Student: How does an antibody cover a hydrophobic patch while also suiting the charges of both signs around it? That is the problem on this antirepressor protein C-terminal domain-containing protein from Microbulbifer.

Target: MKKEKLFTITQAARTLEMGRNNLLKLLRNSDLLHSREPIRNSPTKAAVQQGLLVAENAEYKRGPVKVPYINTKVTSKGMVWIRDLIEKSSISQAS

Starting antibody Fv: VH: QVQLVQSGAEVKKPGASVKVSCKASGYTFTSHPIHWVRQAPGQGLEWMGYINPGSGSTKYNEKFRGKATMTSDTSASTAYMELSSLRSDDTAVYYCARRLQVLSPFLYWGQGTTVTVSS VL: DIVMTQSPSTLSASVGDRVTITCKASQDVSFFLAWYQQKPGKAPKLLISDATTLESGVPSRFSGSGSGTEFTLTISSLQPDDFATYFCQQYDELPKTFGQGTKLEIK

Structure prediction before any mutation:
């Protein structure tokens, strides 16, 4: 099975040459990320179904306890979608 | 009709510094980063980094950290790159360039500025 | 850093020939690959973006293909204006990196 290339949000922001928080805001405003806790910044169903974002199950340690969370990844198709959105909406490309 | 016009050729001695300018026109200067790319004689192209003229923030290729300093003057629509502690292997043509858009290659290029470092 | 390796380094060809230049990336760069043409004393000229998209004003004899780690630039029928040096460049990851170049010479 061929692995699809995936970008962390940090990697995506770097590749797009934009701020990480600005990328997250863009994705939330486009309904690709959830805006509200407890699932804020996890992919929406639409984003996954369109092949733009991937929800990866992950965990971190808090003392002896493993705490699950969703690690949002961006696909190559998602990267192109973000590019097209920025161009269409006249968002500054130097932020 | 985006245009990037660079300052003229420079001849410098080792240890000196040089500041290359890149004047932009035909678009809103603060809306797009300015990248710098070098080409040593008979060699390929190396990306040096970029400046966001709106915020003043920069990103450097690690290879050029400490060698290059990128700045801009928004009132003059001009980006600058200063090279310090010049050595003979800093001899190259230096280009400013602008992306077509986000996540894209360089569509717009300055004419290049030749910097020659010789004793 | 992603290393972009072009082959061949030099290519001799005649007007009318079909030529192919290959670019290999040291890791997956998806479709974020450009091709440039450069003539002596001039800045690079963008030919192709996103591996396959021909830039406005570039003759249709130029085409690009590939994705991931292997890419080709093809000139279907070489013209006198096409003798130049060609570079690939990835913009998937910083630092942006270029291939070492392919010099296309008249035979």
């Amino acid at each position: 099975m061929k692995k699809e290339k995936l970008f962390t949000i940090t990697q995506a922001a770097r590749t797009l040459e934009m701020g990480r928080n600005n990328l997250l805001k863009l994705l939330r405003n486009s309904d690709l990320l959830h805006s509200r806790e407890p699932i804020r910044n996890s992919p929406t169903k639409a984003a996954v179904q369109q092949g733009l974002l991937v929800a990866e199950n992950a965990e971190y340690k808090r003392g002896p306890v493993k705490v699950p969370y969703i690690n949002t990844k961006v696909t190559s198709k998602g990267m192109v979608w973000i590019r097209d959105l920025i161009e269409k909406s006249s968002i500054s490309q130097a932020s | 009709q985006v245009q990037l016009v660079q300052s003229g050729a420079e001849v410098k001695k080792p240890g000196a510094s040089v500041k290359v300018s890149c004047k932009a026109s035909g678009y809103t200067f603060t809306s797009h980063p300015i990248h710098w790319v070098r080409q040593a004689p008979g060699q390929g192209l190396e990306w040096m980094g970029y400046i966001n003229p709106g915020s003043g923030s920069t990103k450097y290729n690690e290879k050029f950290r400490g060698k290059a300093t990128m700045t801009s003057d928004t009132s003059a629509s001009t980006a600058y790159m200063e090279l310090s502690s010049l050595r003979s292997d800093d001899t190259a043509v230096y280009y400013c360039a602008r992306r077509l858009q986000v996540l894209s290659p360089f569509l717009y290029w300055g004419q290049g500025t030749t910097v020659t470092v010789s004793s | 850093d992603i290393v972009m390796t072009q082959s061949p380094s030099t290519l001799s060809a005649s007007v009318g020939d079909r030529v192919t230049i290959t670019c290999k990336a040291s890791q997956d760069v998806s479709f974020f690959l450009a091709w440039y043409q450069q003539k002596p004393g001039k800045a690079p000229k963008l030919l192709i973006s996103d591996a396959t998209t021909l830039e406005s004003g570039v003759p249709s004899r130029f085409s690009g293909s590939g994705s991931g780690t292997e890419f080709t630039l093809t000139i279907s029928s070489l013209q006198p204006d096409d003798f130049a040096t060609y570079f690939c460049q990835q913009y998937d990851e910083l630092p942006k990196t270029f291939g070492q170049g392919t010099k296309l010479e008249i035979k």

Tutor: All structures and outcomes here are computed, not measured. Numbering runs sequentially along each chain. Initially, heavy-chain L103 lies against the target's L16, M79 and R83. Heavy-chain R99 and light-chain K96 pair with target E17, light-chain D50 with target R83, and light-chain D92 with target K5.

Student: What does heavy-chain L103E/light-chain E93D do?

Tutor: It is predicted to destabilize the complex greatly, and no reliable pose emerges. Light-chain E93 only grazes target T15, so the likelier cause is putting a charge on L103's largely nonpolar patch.

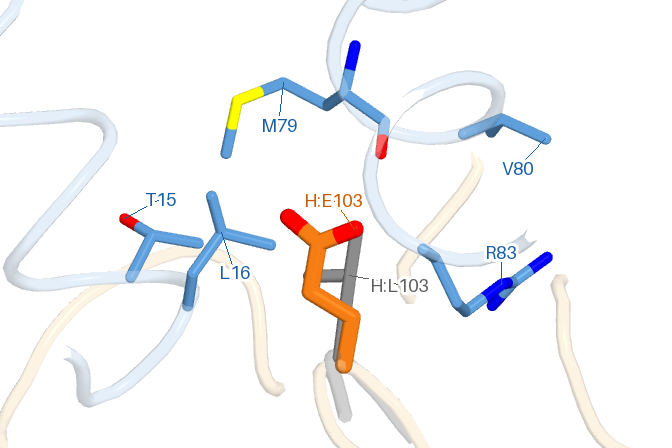
Heavy-chain L103E overlaid on the earlier pose, with the old side chain gray, the new one orange, and target residues including L16, M79 and R83 blue. Only one of the repeated predictions is pictured each time, with dashes for its possible hydrogen bonds; only those that persist from model to model count as bonds in the text.

Student: And heavy-chain R99F/light-chain D50R?

Tutor: It scores far below the start, with no trustworthy pose. The mutations remove salt-bridge partners of target E17 and R83, and the new arginine may repel R83.

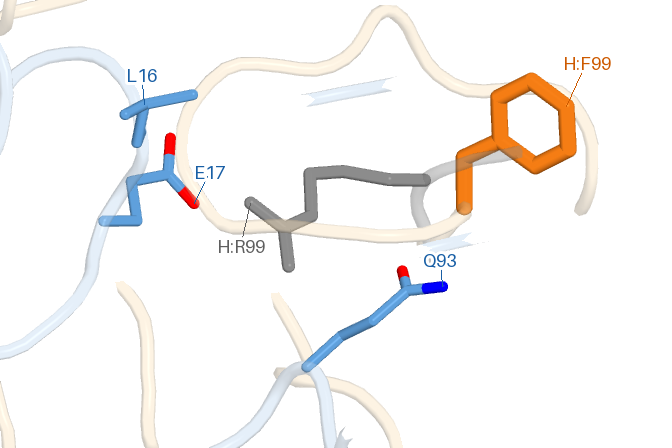
Heavy-chain R99F overlaid on the earlier pose, with target L16, E17 and Q93.

Student: What about heavy-chain H35R/K59D?

Tutor: A large predicted loss. R35 turns a hydrogen bond with target E17 into a salt bridge, and D59 replaces a like charge near target R14 with another bridge. Light-chain D28 loses its hold on target K5, but the contacts hardly explain so large a drop.

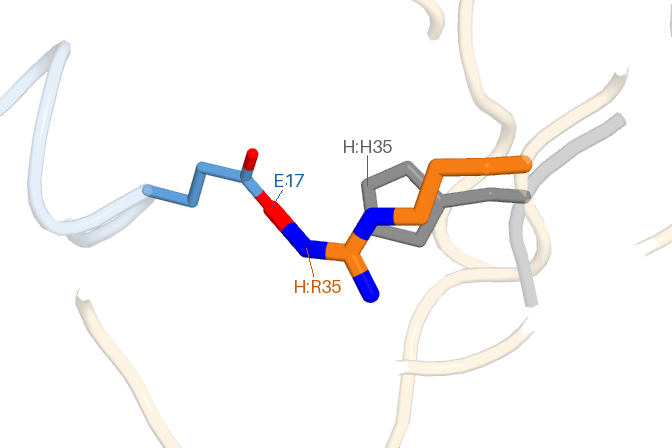
Heavy-chain H35R with target E17.

Student: How does heavy-chain P33Q/V102L fare?

Tutor: The modelled interface deteriorates. Q33 adds a hydrogen bond to target E17's backbone, but L102 lacks valine's contact with target L16, and neighbouring L103 stops packing against target R83. The lost packing may outweigh the new bond.

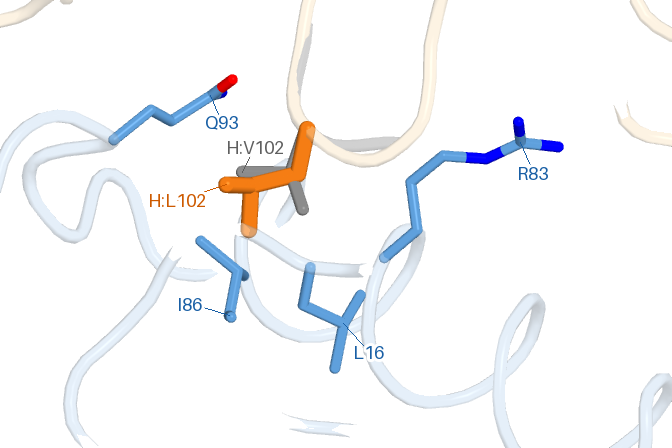
Heavy-chain V102L with target L16, R83, I86 and Q93.

Student: And light-chain L94S?

Tutor: It scores above the start and becomes the running best. Leucine rests on target R14, whereas serine has no lasting contact, and the pose shifts. Heavy-chain Q101 and L103 gain packing on target E87 and T15 respectively, while heavy-chain H35 and R99 lose some contacts around target E17. Perhaps the smaller side chain lets the antibody settle more favorably.

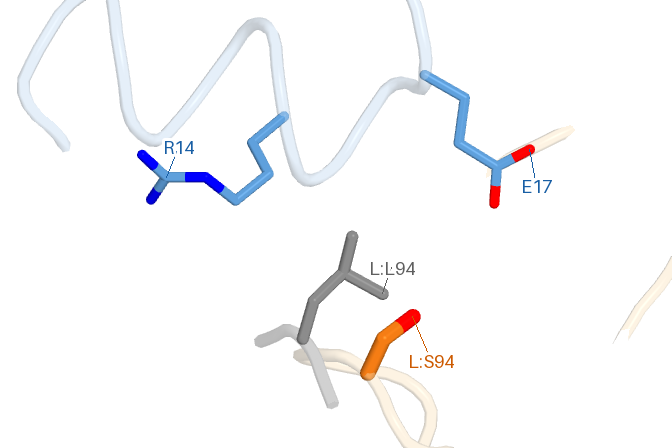
Light-chain L94S with target R14 and E17.

Student: Building on that, what does heavy-chain R99F do alone?

Tutor: It is predicted to destabilize the complex. Phenylalanine touches target E17 but cannot replace arginine's salt bridge, which suggests that the charge matters.

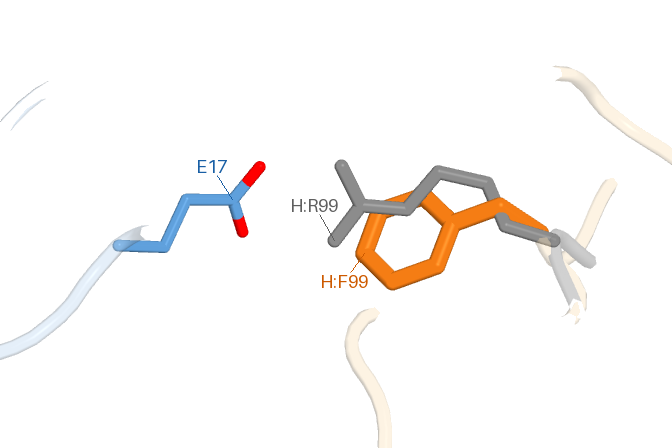
Heavy-chain R99F with target E17.

Student: What about heavy-chain Q101D/light-chain V29E?

Tutor: This variant scores far below the running best and cannot be placed reliably. Q101 lies against target R83 and E87, where aspartate might be repelled by E87 and nearby D84. V29 only brushes target K5, though a charge there could disturb its own loop.

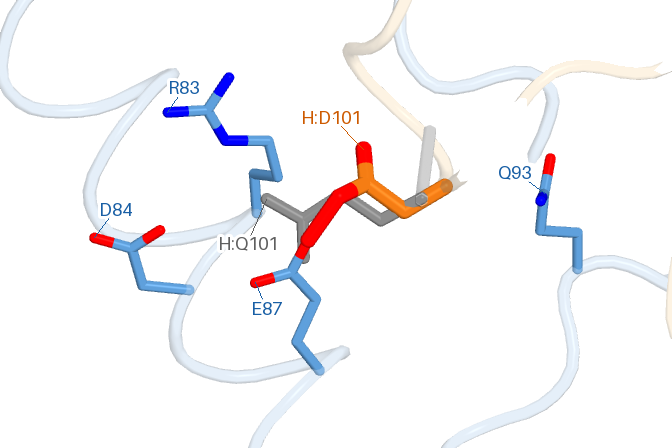
Heavy-chain Q101D with target R83, D84 and E87.

Student: And light-chain V29Y?

Tutor: A predicted loss. Either residue scarcely reaches target K5, so the effect looks indirect. Light-chain F32 and E93 gain contacts, but light-chain D28 and S30 lose hydrogen bonds to target K5 and S76, and heavy-chain L103 leaves target T15.

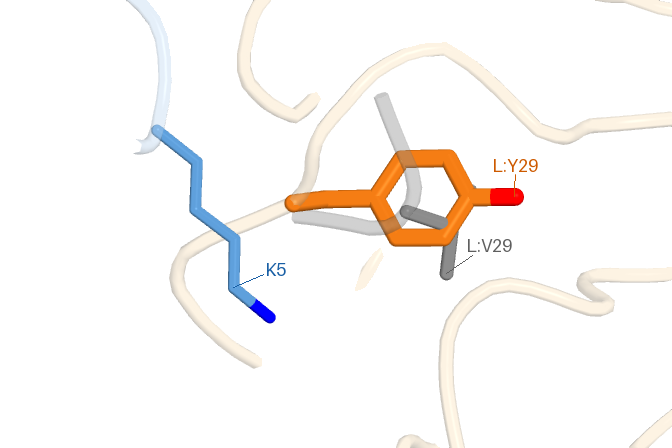
Light-chain V29Y with target K5.

Student: How does heavy-chain T28E/light-chain D92L fare?

Tutor: The modelled interface improves, and both mutations carry forward. L92 gives up a salt bridge to target K5 and a backbone hydrogen bond to target T15, and instead nestles against target K5 and F7. Leucine plausibly suits lysine's hydrocarbon stem and the aromatic ring. E28 makes no persistent contact, but neither mutation is tested alone.

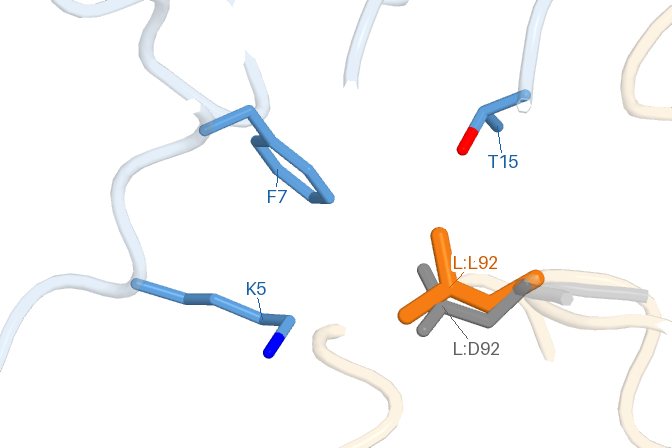
Light-chain D92L with target K5, F7 and T15.

Student: What does heavy-chain Q101L/L103Y do?

Tutor: It brings a large predicted loss, with no dependable pose. Both original residues lean on target R83, and L103 also fits against target T15, L16 and M79. Tyrosine may be too bulky there, while L101 could suit its charged surroundings poorly.

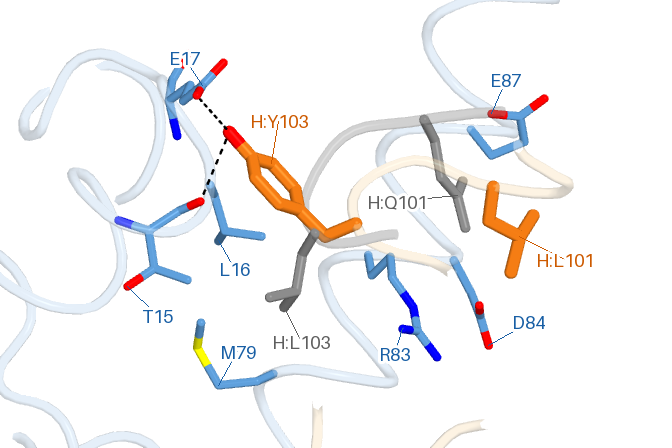
Heavy-chain Q101L/L103Y with target L16, M79, R83 and E87.

Student: And heavy-chain L103F?

Tutor: It scores below the running best. Phenylalanine keeps most of leucine's contacts but loses target L16, suggesting that shape matters as well as hydrophobicity.

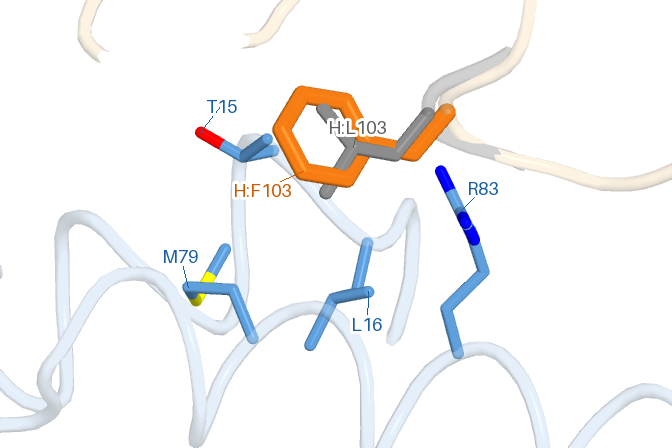
Heavy-chain L103F with target T15, L16, M79 and R83.

Student: What about heavy-chain L103Y alone?

Tutor: The modelled interface deteriorates sharply, even without Q101L. No reliable pose shows what replaces leucine's packing, but the comparison with phenylalanine suggests that the added hydroxyl is poorly accommodated.

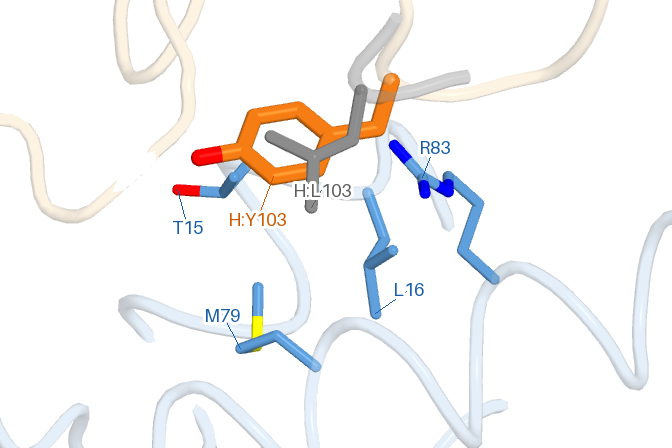
Heavy-chain L103Y with target T15, L16, M79 and R83.

Student: And heavy-chain L100D?

Tutor: The prediction is essentially unchanged, so the running best stays. Leucine only skims target E87 and aspartate finds no steady partner, consistent with a peripheral position.

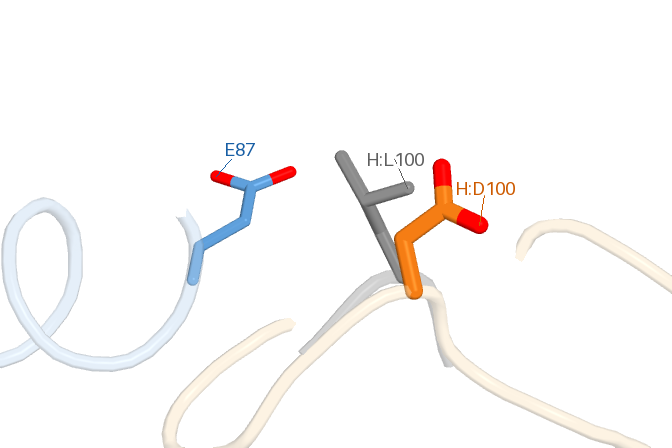
Heavy-chain L100D with target E87.

Student: How does heavy-chain V102M/light-chain S30Y fare?

Tutor: It is predicted to destabilize the complex greatly. M102 keeps target L16 but trades target E17 for I86. Y30 swaps a hydrogen bond to target S76 for packing on target K5 and F7. Light-chain L92 loses K5, although light-chain K96 gains a salt bridge to E17. The larger side chains may crowd their neighbours.

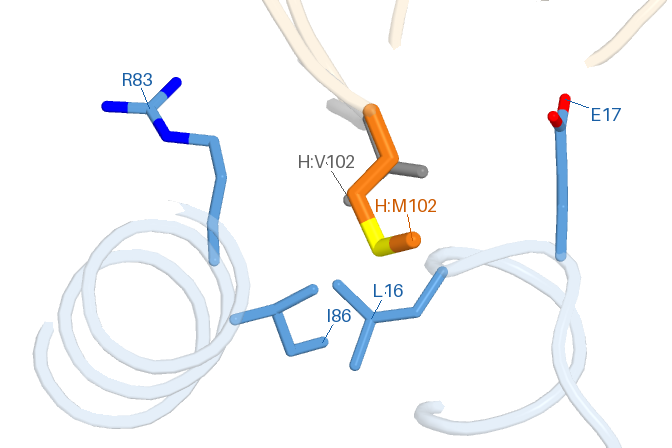
Heavy-chain V102M with target L16, E17 and I86.

Student: What about heavy-chain H32K/light-chain F31I?

Tutor: A predicted gain, making this the running best. K32 forms a salt bridge with target E87, where histidine has no stable contact. I31 gives up most of phenylalanine's packing on target S76 and V80, and light-chain S67 gains a backbone hydrogen bond to target K2. The new charge pair is a plausible cause, though the mutations' effects cannot be separated.

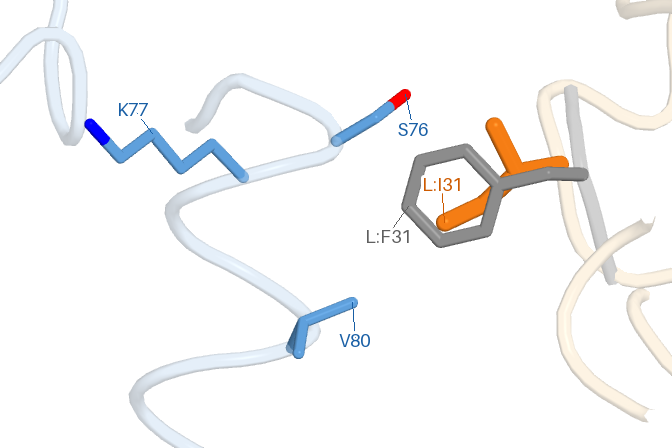
Light-chain F31I with target S76, K77 and V80.

Student: Which variant is best overall?

Tutor: The one combining heavy-chain T28E/H32K with light-chain F31I/D92L/L94S. It scores far above the start, with a confidently predicted interface.

Its sequence: VH: QVQLVQSGAEVKKPGASVKVSCKASGYEFTSKPIHWVRQAPGQGLEWMGYINPGSGSTKYNEKFRGKATMTSDTSASTAYMELSSLRSDDTAVYYCARRLQVLSPFLYWGQGTTVTVSS VL: DIVMTQSPSTLSASVGDRVTITCKASQDVSIFLAWYQQKPGKAPKLLISDATTLESGVPSRFSGSGSGTEFTLTISSLQPDDFATYFCQQYLESPKTFGQGTKLEIK

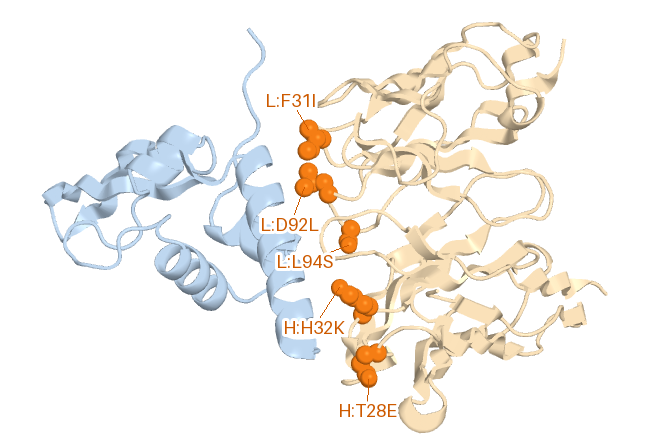
The whole final complex, with the target pale blue, the antibody pale orange, and side chains that differ from the start as orange spheres.

Student: So what does this target want from a binder?

Tutor: The predictions favor closely fitted hydrophobic side chains surrounded by complementary charges. On the heavy chain, that means leucine at 103 against target L16, M79 and R83, compact V102 and neutral Q101 beside it, and positive residues at 99 and 32 for target E17 and E87. On the light chain, the best variant sets L92 against target K5 and F7, F32 against target M79 and V80, small polar S30 by target S76, and acidic D50 opposite target R83.

The evidence is clearest for heavy-chain L103 and R99, which are each mutated alone, and for serine over leucine at light-chain 94. The predictions disfavor aromatic rings at heavy-chain 99 and 103 or light-chain 29 and, less certainly, acids at heavy-chain 101 and 103 or extra bulk at heavy-chain 102. Additional salt bridges alone do not ensure a predicted gain.